# Designing a minibinder for the ribonuclease P protein

The target is the ribonuclease P protein component from Nitrospirota.

Target sequence: MVMTESGDLASKRKSCASSPFPTMTAMSQGGGDRDLFLKRSRDIEYAKKHGSRISTALFTLVICRTDVRDSRVGIVVGKRFGGAVSRNRVKRLFRELTRQLRGQLLPGHALVVFPKRDSIAQPFAVLKEVWLSALQRQRLLHIHED

Starting binder sequence: PPPSEEEKEEMREEIASYRIILRIIGRSLPDNPEANKLVREIEYVYKNGESLEKAKELYEKMKKLYLEQQ

Predicted starting complex, target first:
Amino acid sequence: MVMTESGDLASKRKSCASSPFPTMTAMSQGGGDRDLFLKRSRDIEYAKKHGSRISTALFTLVICRTDVRDSRVGIVVGKRFGGAVSRNRVKRLFRELTRQLRGQLLPGHALVVFPKRDSIAQPFAVLKEVWLSALQRQRLLHIHED
Amino acid sequence: PPPSEEEKEEMREEIASYRIILRIIGRSLPDNPEANKLVREIEYVYKNGESLEKAKELYEKMKKLYLEQQ
């Protein structure tokens, strides 16, 4: 059975106090999210055709330069991923990862992420570390964020 | 035919992701010698640019080991 993150990390000695990366530091209460996401299928298909592709253990990421200042993230989860509950859960996870990047993405990019099944089997901290590492290696994050 | 420089870079990115996962899981099993061995093996694969297939094998072994500890 794959590992779950729910509850046991947050309620015990593994609280966020010792984590090197923020866990739920800011929950969006609505507002300000529409510029973060790439939702039109036309834009997603364009990025797939013209972008660079990288693969990780937990997702595939397509990176496409654009002439639009705001960088945006599309999340694509096909039916082969699993049932509706699992697909909605993984979409929620990657939306949260994207919200936690607010202000940190370099401008002028369309990103399309294709989560793999193992992504929902990992603690969020593991998924986030793989996510941030991939973005950093692809030079998509601001170097001097304060 | 040997991999291109681009193919080598893609392999390094994917191997790096397996390394990250194994290191984090290994920290949750600090007294398990098999877990410690798997972490040393993924570090070797990462440093020496060994095959992606070996990195995947180590990942699957660590997942199995972790599930057995639950």

All structures and binding effects described here are computed, not measured.

## Around the target's 54–57 segment and D118

Q: How do S17D and Y59A together affect the starting binder's complex formation with the target?

A: Complex formation is predicted to be disfavoured, so the starting binder remains the current lead. Binder S17 rests against target T56 and hydrogen-bonds to the A57 backbone, while binder Y59, on helix 3, hydrogen-bonds to target D118 and Q122. The new design cannot be placed reliably. A charge at 17 or the missing ring at 59 could be responsible.

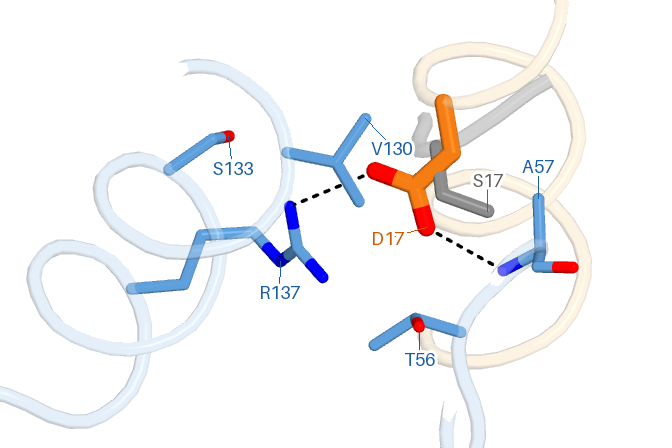
S17D, with the old side chain in gray, the new one in orange, and target residues including T56 and A57 in blue. Only one of the repeated predictions is pictured each time, with dashes for its possible hydrogen bonds; the text counts only contacts that most of the models share.

Q: Do E13L and Y18N make this a weaker binder?

A: Yes, it is predicted to be weaker, and both swaps are dropped. On helix 1, binder E13 lies against target I54 and forms a salt bridge with R137, and binder Y18 covers target A57. Leucine cannot keep the salt bridge and asparagine offers less surface, but with no dependable model of the new complex, either explanation is tentative.

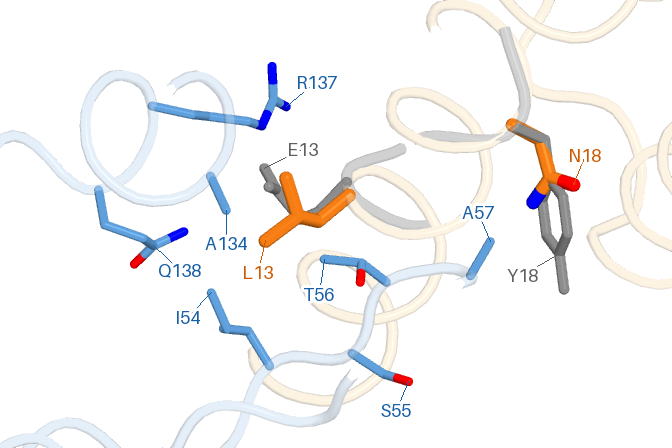
E13L and Y18N, with target I54, A57 and R137.

Q: Do E14L and S17K make the binder bind better?

A: No, it is predicted to bind far worse, and the current lead stands. Binder E14 sits against target S55 and T56, near the backbone hydrogen bond made by binder S17. No convincing arrangement emerges after the swaps. A long, charged lysine may not fit where serine does, though this pair cannot separate the two effects.

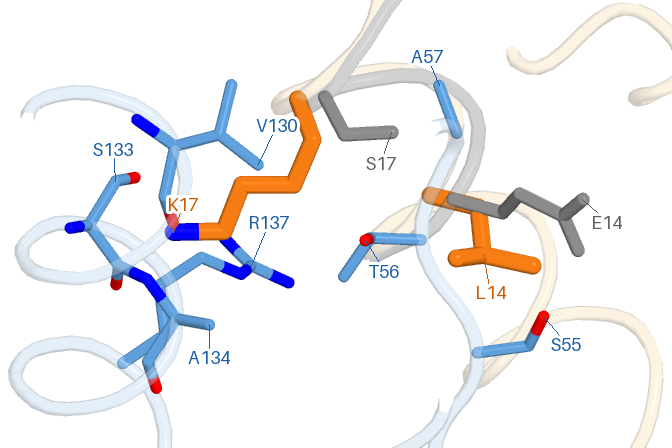
S17K and E14L laid onto the earlier design's pose, with target S55, T56 and A57.

Q: Would E14Y be a gain or a loss for binding?

A: Neither, by prediction, so E14 stays. Tyrosine keeps the contacts with target S55 and T56, reaches A57 and hydrogen-bonds to K116. Meanwhile, binder R12 comes near target R137, and repulsion between these positive charges may offset the additions.

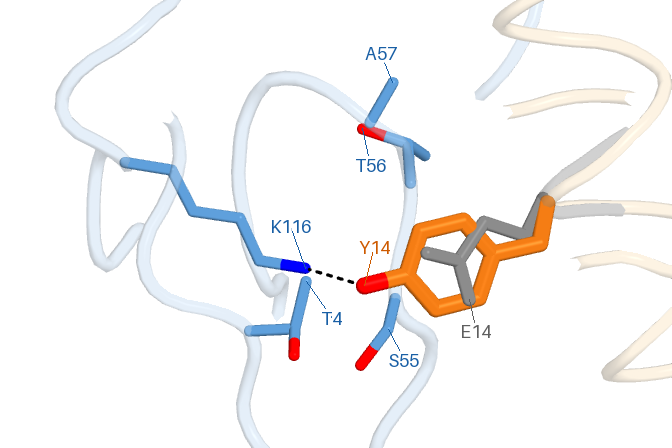
E14Y, with the old binder laid onto the new pose beside target S55, T56, A57 and K116.

## Along the binder's first helix

Q: Imagine a design that differs from the current lead only by I25L. How would its affinity compare?

A: Its predicted affinity is higher, and it becomes the current lead. Neither isoleucine nor leucine at binder position 25 touches the target consistently in this comparison, so the contacts do not explain the gain.

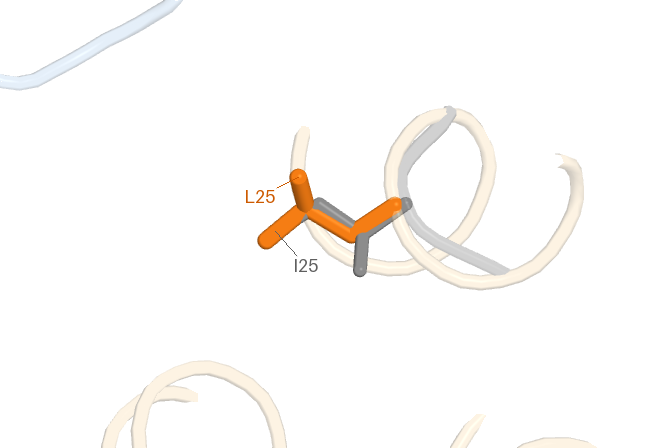
I25L, with the old binder laid onto the new pose and no target residue near enough to draw.

Q: What do E6D and E9D do to complex formation?

A: They are predicted to leave it about the same, and neither is kept. Binder E6 only grazes target S52 and R53, and D6 makes no lasting contact. Binder position 9 has none before or after. Shortening these peripheral side chains while keeping their charge probably changes little.

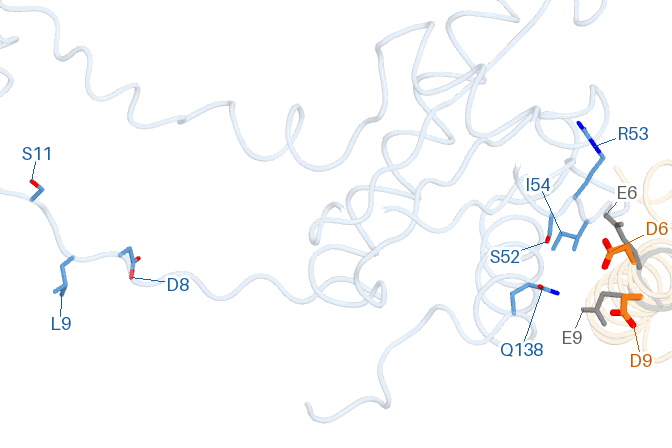
E6D and E9D, with target residues including S52, R53 and I54.

Q: Does E14L alone make this a weaker binder?

A: No, it is predicted to be stronger, and L14 joins the current lead. Leucine still lies against target S55 and T56, although the backbone hydrogen bond between binder E14 and target S55 is no longer seen. Since tyrosine brings no gain, this patch may prefer a moderately sized nonpolar side chain. The result also points to S17K as the likely problem in the earlier pair.

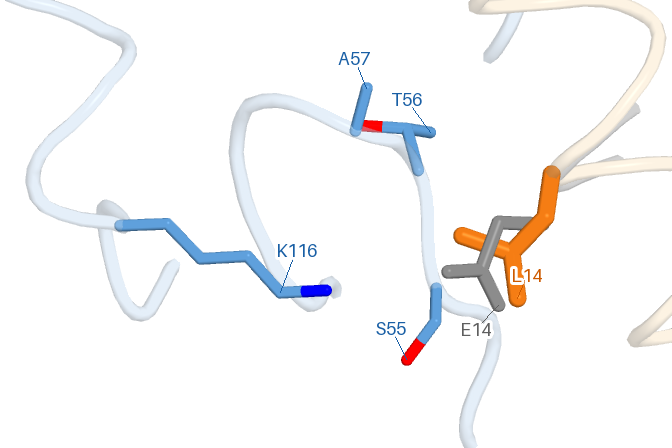
E14L, with target S55, T56, A57 and K116.

Q: Do S17A and L25S improve binding?

A: No, predicted binding is far worse, and both are discarded. In the current lead, binder L25 now touches target P123, and binder S17 hydrogen-bonds to the target's A57 backbone. The new design has no trustworthy placement. Alanine lacks the hydroxyl and serine gives up leucine's nonpolar surface, so either loss may matter.

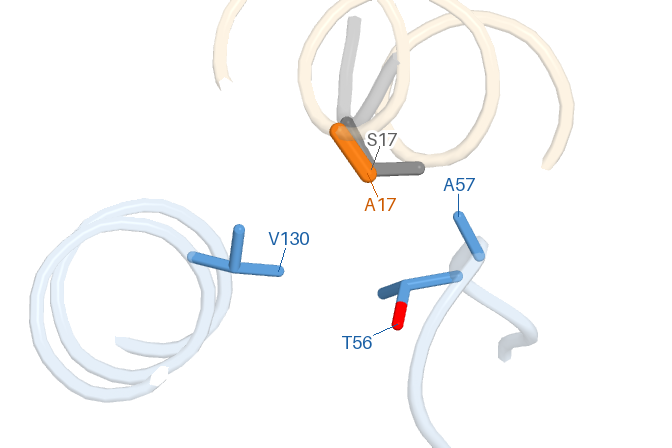
S17A, with target T56, A57 and V130.

## The interface edges and the binder's third helix

Q: Would A16L with E60Y be a gain or a loss?

A: A predicted loss, so the current lead is unchanged. Binder A16 just brushes target R137, and binder E60 sits near the similarly negative target D118. Removing that repulsion might seem helpful, but the binder settles in a different pose where neither new residue holds a contact. The cause cannot be assigned to one swap.

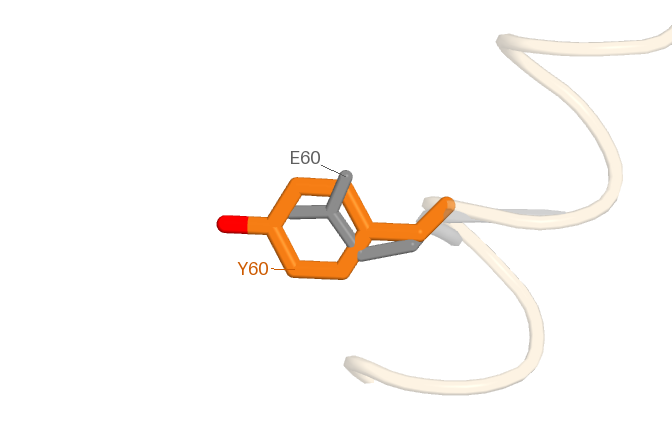
E60Y, with the old binder laid onto the new pose and no target residue within drawing range.

Q: Imagine the current lead with only E9D changed. How would its affinity compare?

A: Predicted affinity is comparable, and E9 stays. Neither side chain engages the target steadily, which agrees with the neutral result for E6D with E9D.

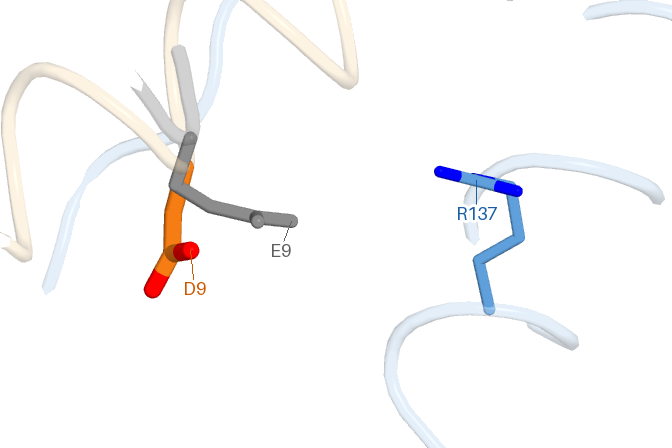
E9D, with target R137.

Q: What is the effect of I24V and Y59W on complex formation?

A: It is predicted to be favoured, and both enter the current lead. Binder V24 keeps isoleucine's contacts with target V126 and E129. Binder W59 trades tyrosine's hydrogen bonds to target D118 and Q122 for packing against A57, L58 and D118.

Elsewhere, binder I20 gains contact with target S133, while target D118 loses both its salt bridge to binder K63 and its closeness to binder E60. Tryptophan's broad ring plausibly suits the nonpolar loop residues, but neither swap is tested alone.

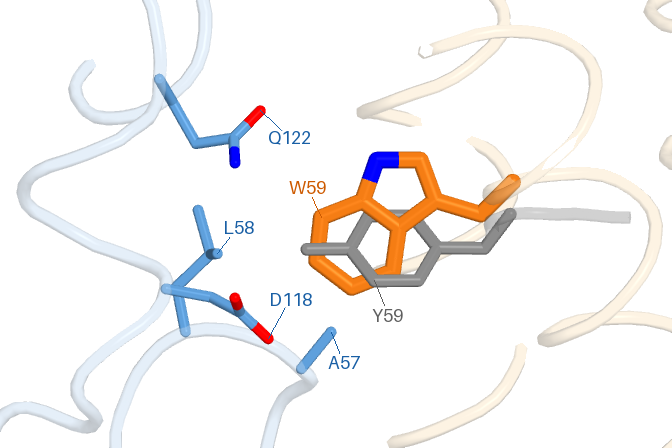
Y59W, with target A57, L58, D118 and Q122.

Q: Does K63F weaken binding?

A: No, predicted binding is essentially unchanged, and the swap is not kept. Binder K63 has no stable target partner in the current lead. Phenylalanine reaches target Q122, but a nonpolar ring may gain little from this polar neighbour.

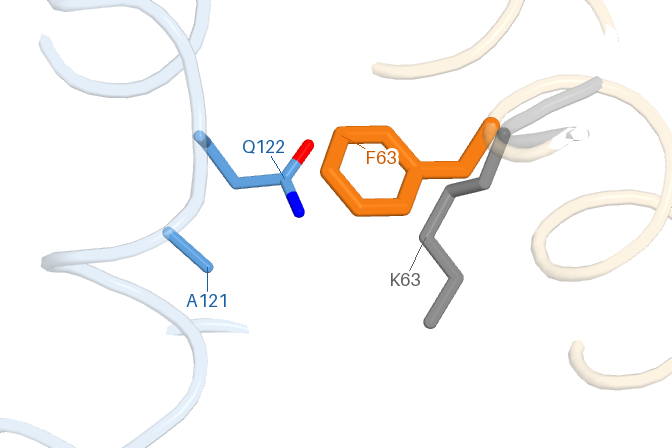
K63F, with target A121 and Q122.

Q: Do L14E and W59Y make the binder bind better?

A: No, it is predicted to bind worse, so L14 and W59 stay. Binder E14 regains its backbone hydrogen bond with target S55, and binder Y59 bonds to target D118 and Q122 again. Binder K63 recovers its salt bridge to target D118, with binder E60 again close to that like charge. These polar contacts apparently do not repay the lost nonpolar packing, although only position 14 has been tested separately.

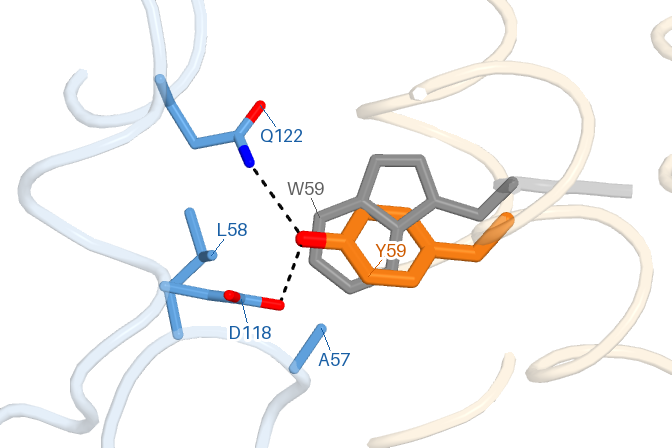
W59Y, with target A57, L58, D118 and Q122.

## The target helix around V130 and nearby loops

Q: Would I20V with G49M be a gain or a loss?

A: A predicted gain, and both are carried forward. Binder I20 touches target E129, V130 and S133, whereas the smaller valine keeps E129 and V130. Position 49, in a binder loop, has no regular target contact either way. Valine may fit the helix more comfortably, or methionine may affect the binder's own fold. The contacts do not settle it.

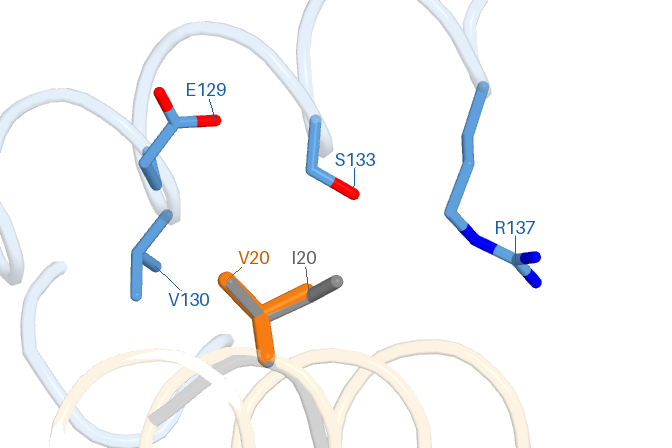
I20V, with target E129, V130, S133 and R137.

Q: Imagine a design that differs from the current lead only by L14E and V20I. How would its affinity compare?

A: Predicted affinity is far lower, and neither swap is kept. Binder E14 touches target T56 but loses S55. Binder I20 regains target S133, while binder V24 loses target A125. The known cost of glutamate at 14 probably contributes, and extra bulk at 20 may shift how the helices meet.

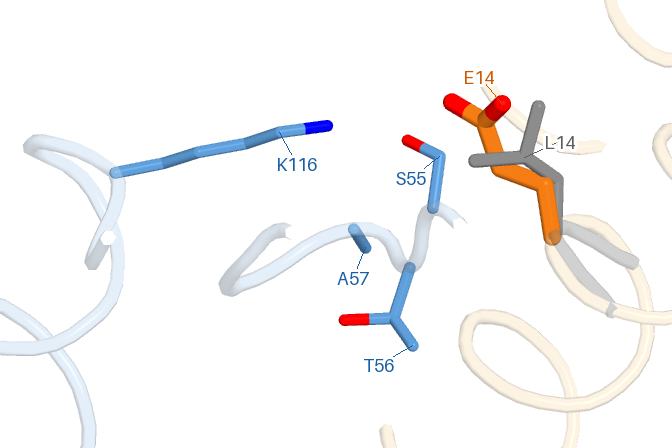
L14E, with target S55, T56, A57 and K116.

Q: How does K63F affect complex formation now that the current lead carries V20 and M49?

A: It is predicted to have little effect, so K63 remains. Once more, binder F63 meets target Q122 where lysine has no steady contact, and the added contact brings no clear benefit.

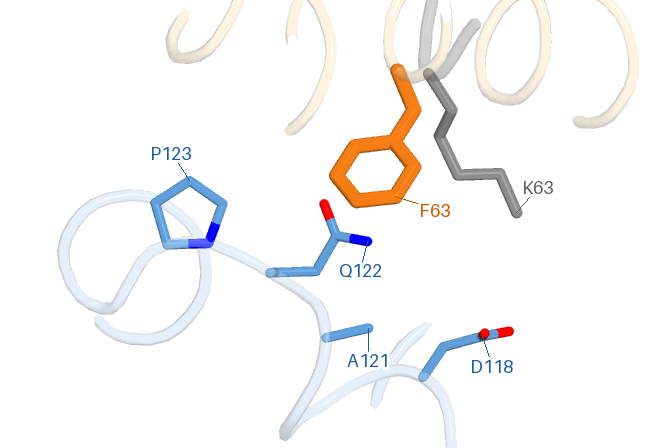
K63F, with target D118, A121, Q122 and P123.

Q: Does V20F make this a weaker binder?

A: Yes, it is predicted to be far weaker, and V20 stays. Binder V20 nestles against target E129 and V130, and with phenylalanine no reliable complex is found. Since valine and isoleucine are both accommodated, the ring is probably too bulky for the space between the helices.

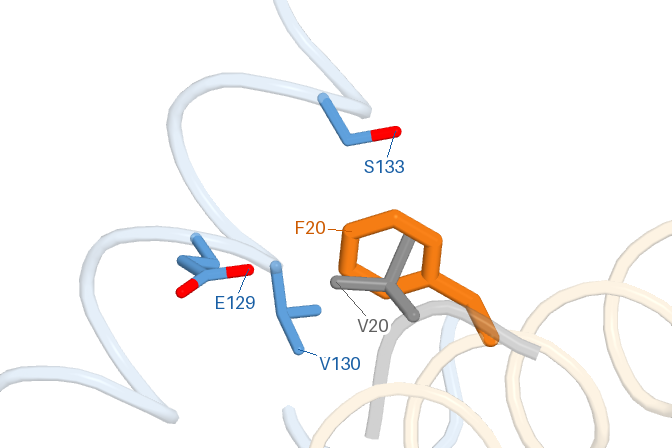
V20F, with target E129, V130 and S133.

## The whole interface

The best design carries E14L, I20V, I24V, I25L, G49M and Y59W. It is predicted to bind far better than the starting binder, and its interface is modelled with confidence.

Final binder sequence: PPPSEEEKEEMRELIASYRVILRVLGRSLPDNPEANKLVREIEYVYKNMESLEKAKELWEKMKKLYLEQQ

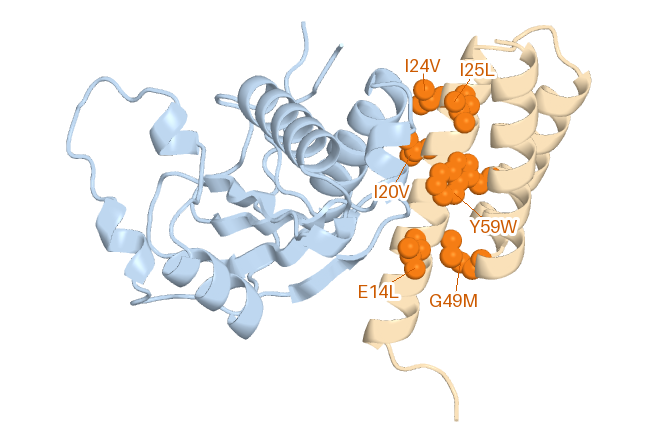
The final complex, with the target in pale blue, the binder in pale orange, and side chains that differ from the start as orange spheres.

The predictions favour a binder whose first helix presents aliphatic side chains to the target's P123–V130 stretch. Binder V20, I21, V24 and L25 form this face, with I21 also reaching target L58. Leucine is favoured at binder position 25 and at 14, which meets target S55 and T56, and each has support from a single swap. On helix 3, binder W59 covers target A57, L58 and D118, though its benefit, like those of V20, V24 and M49, is seen only in paired swaps.

The favoured designs also keep binder E13 for its salt bridge to target R137, the small hydroxyl-bearing S17 for the target's A57 backbone, and binder Y18 against that same alanine. Every design replacing one of these fares worse, always alongside another swap. In the final model, binder Y46 also hydrogen-bonds to target R137, and binder Y66 touches target P123.

The predictions show little to gain from aspartate at binder positions 6 and 9 or phenylalanine at 63. They argue against a bulky ring at 20, a return to glutamate at 14 and, less directly, any of the tested replacements for S17.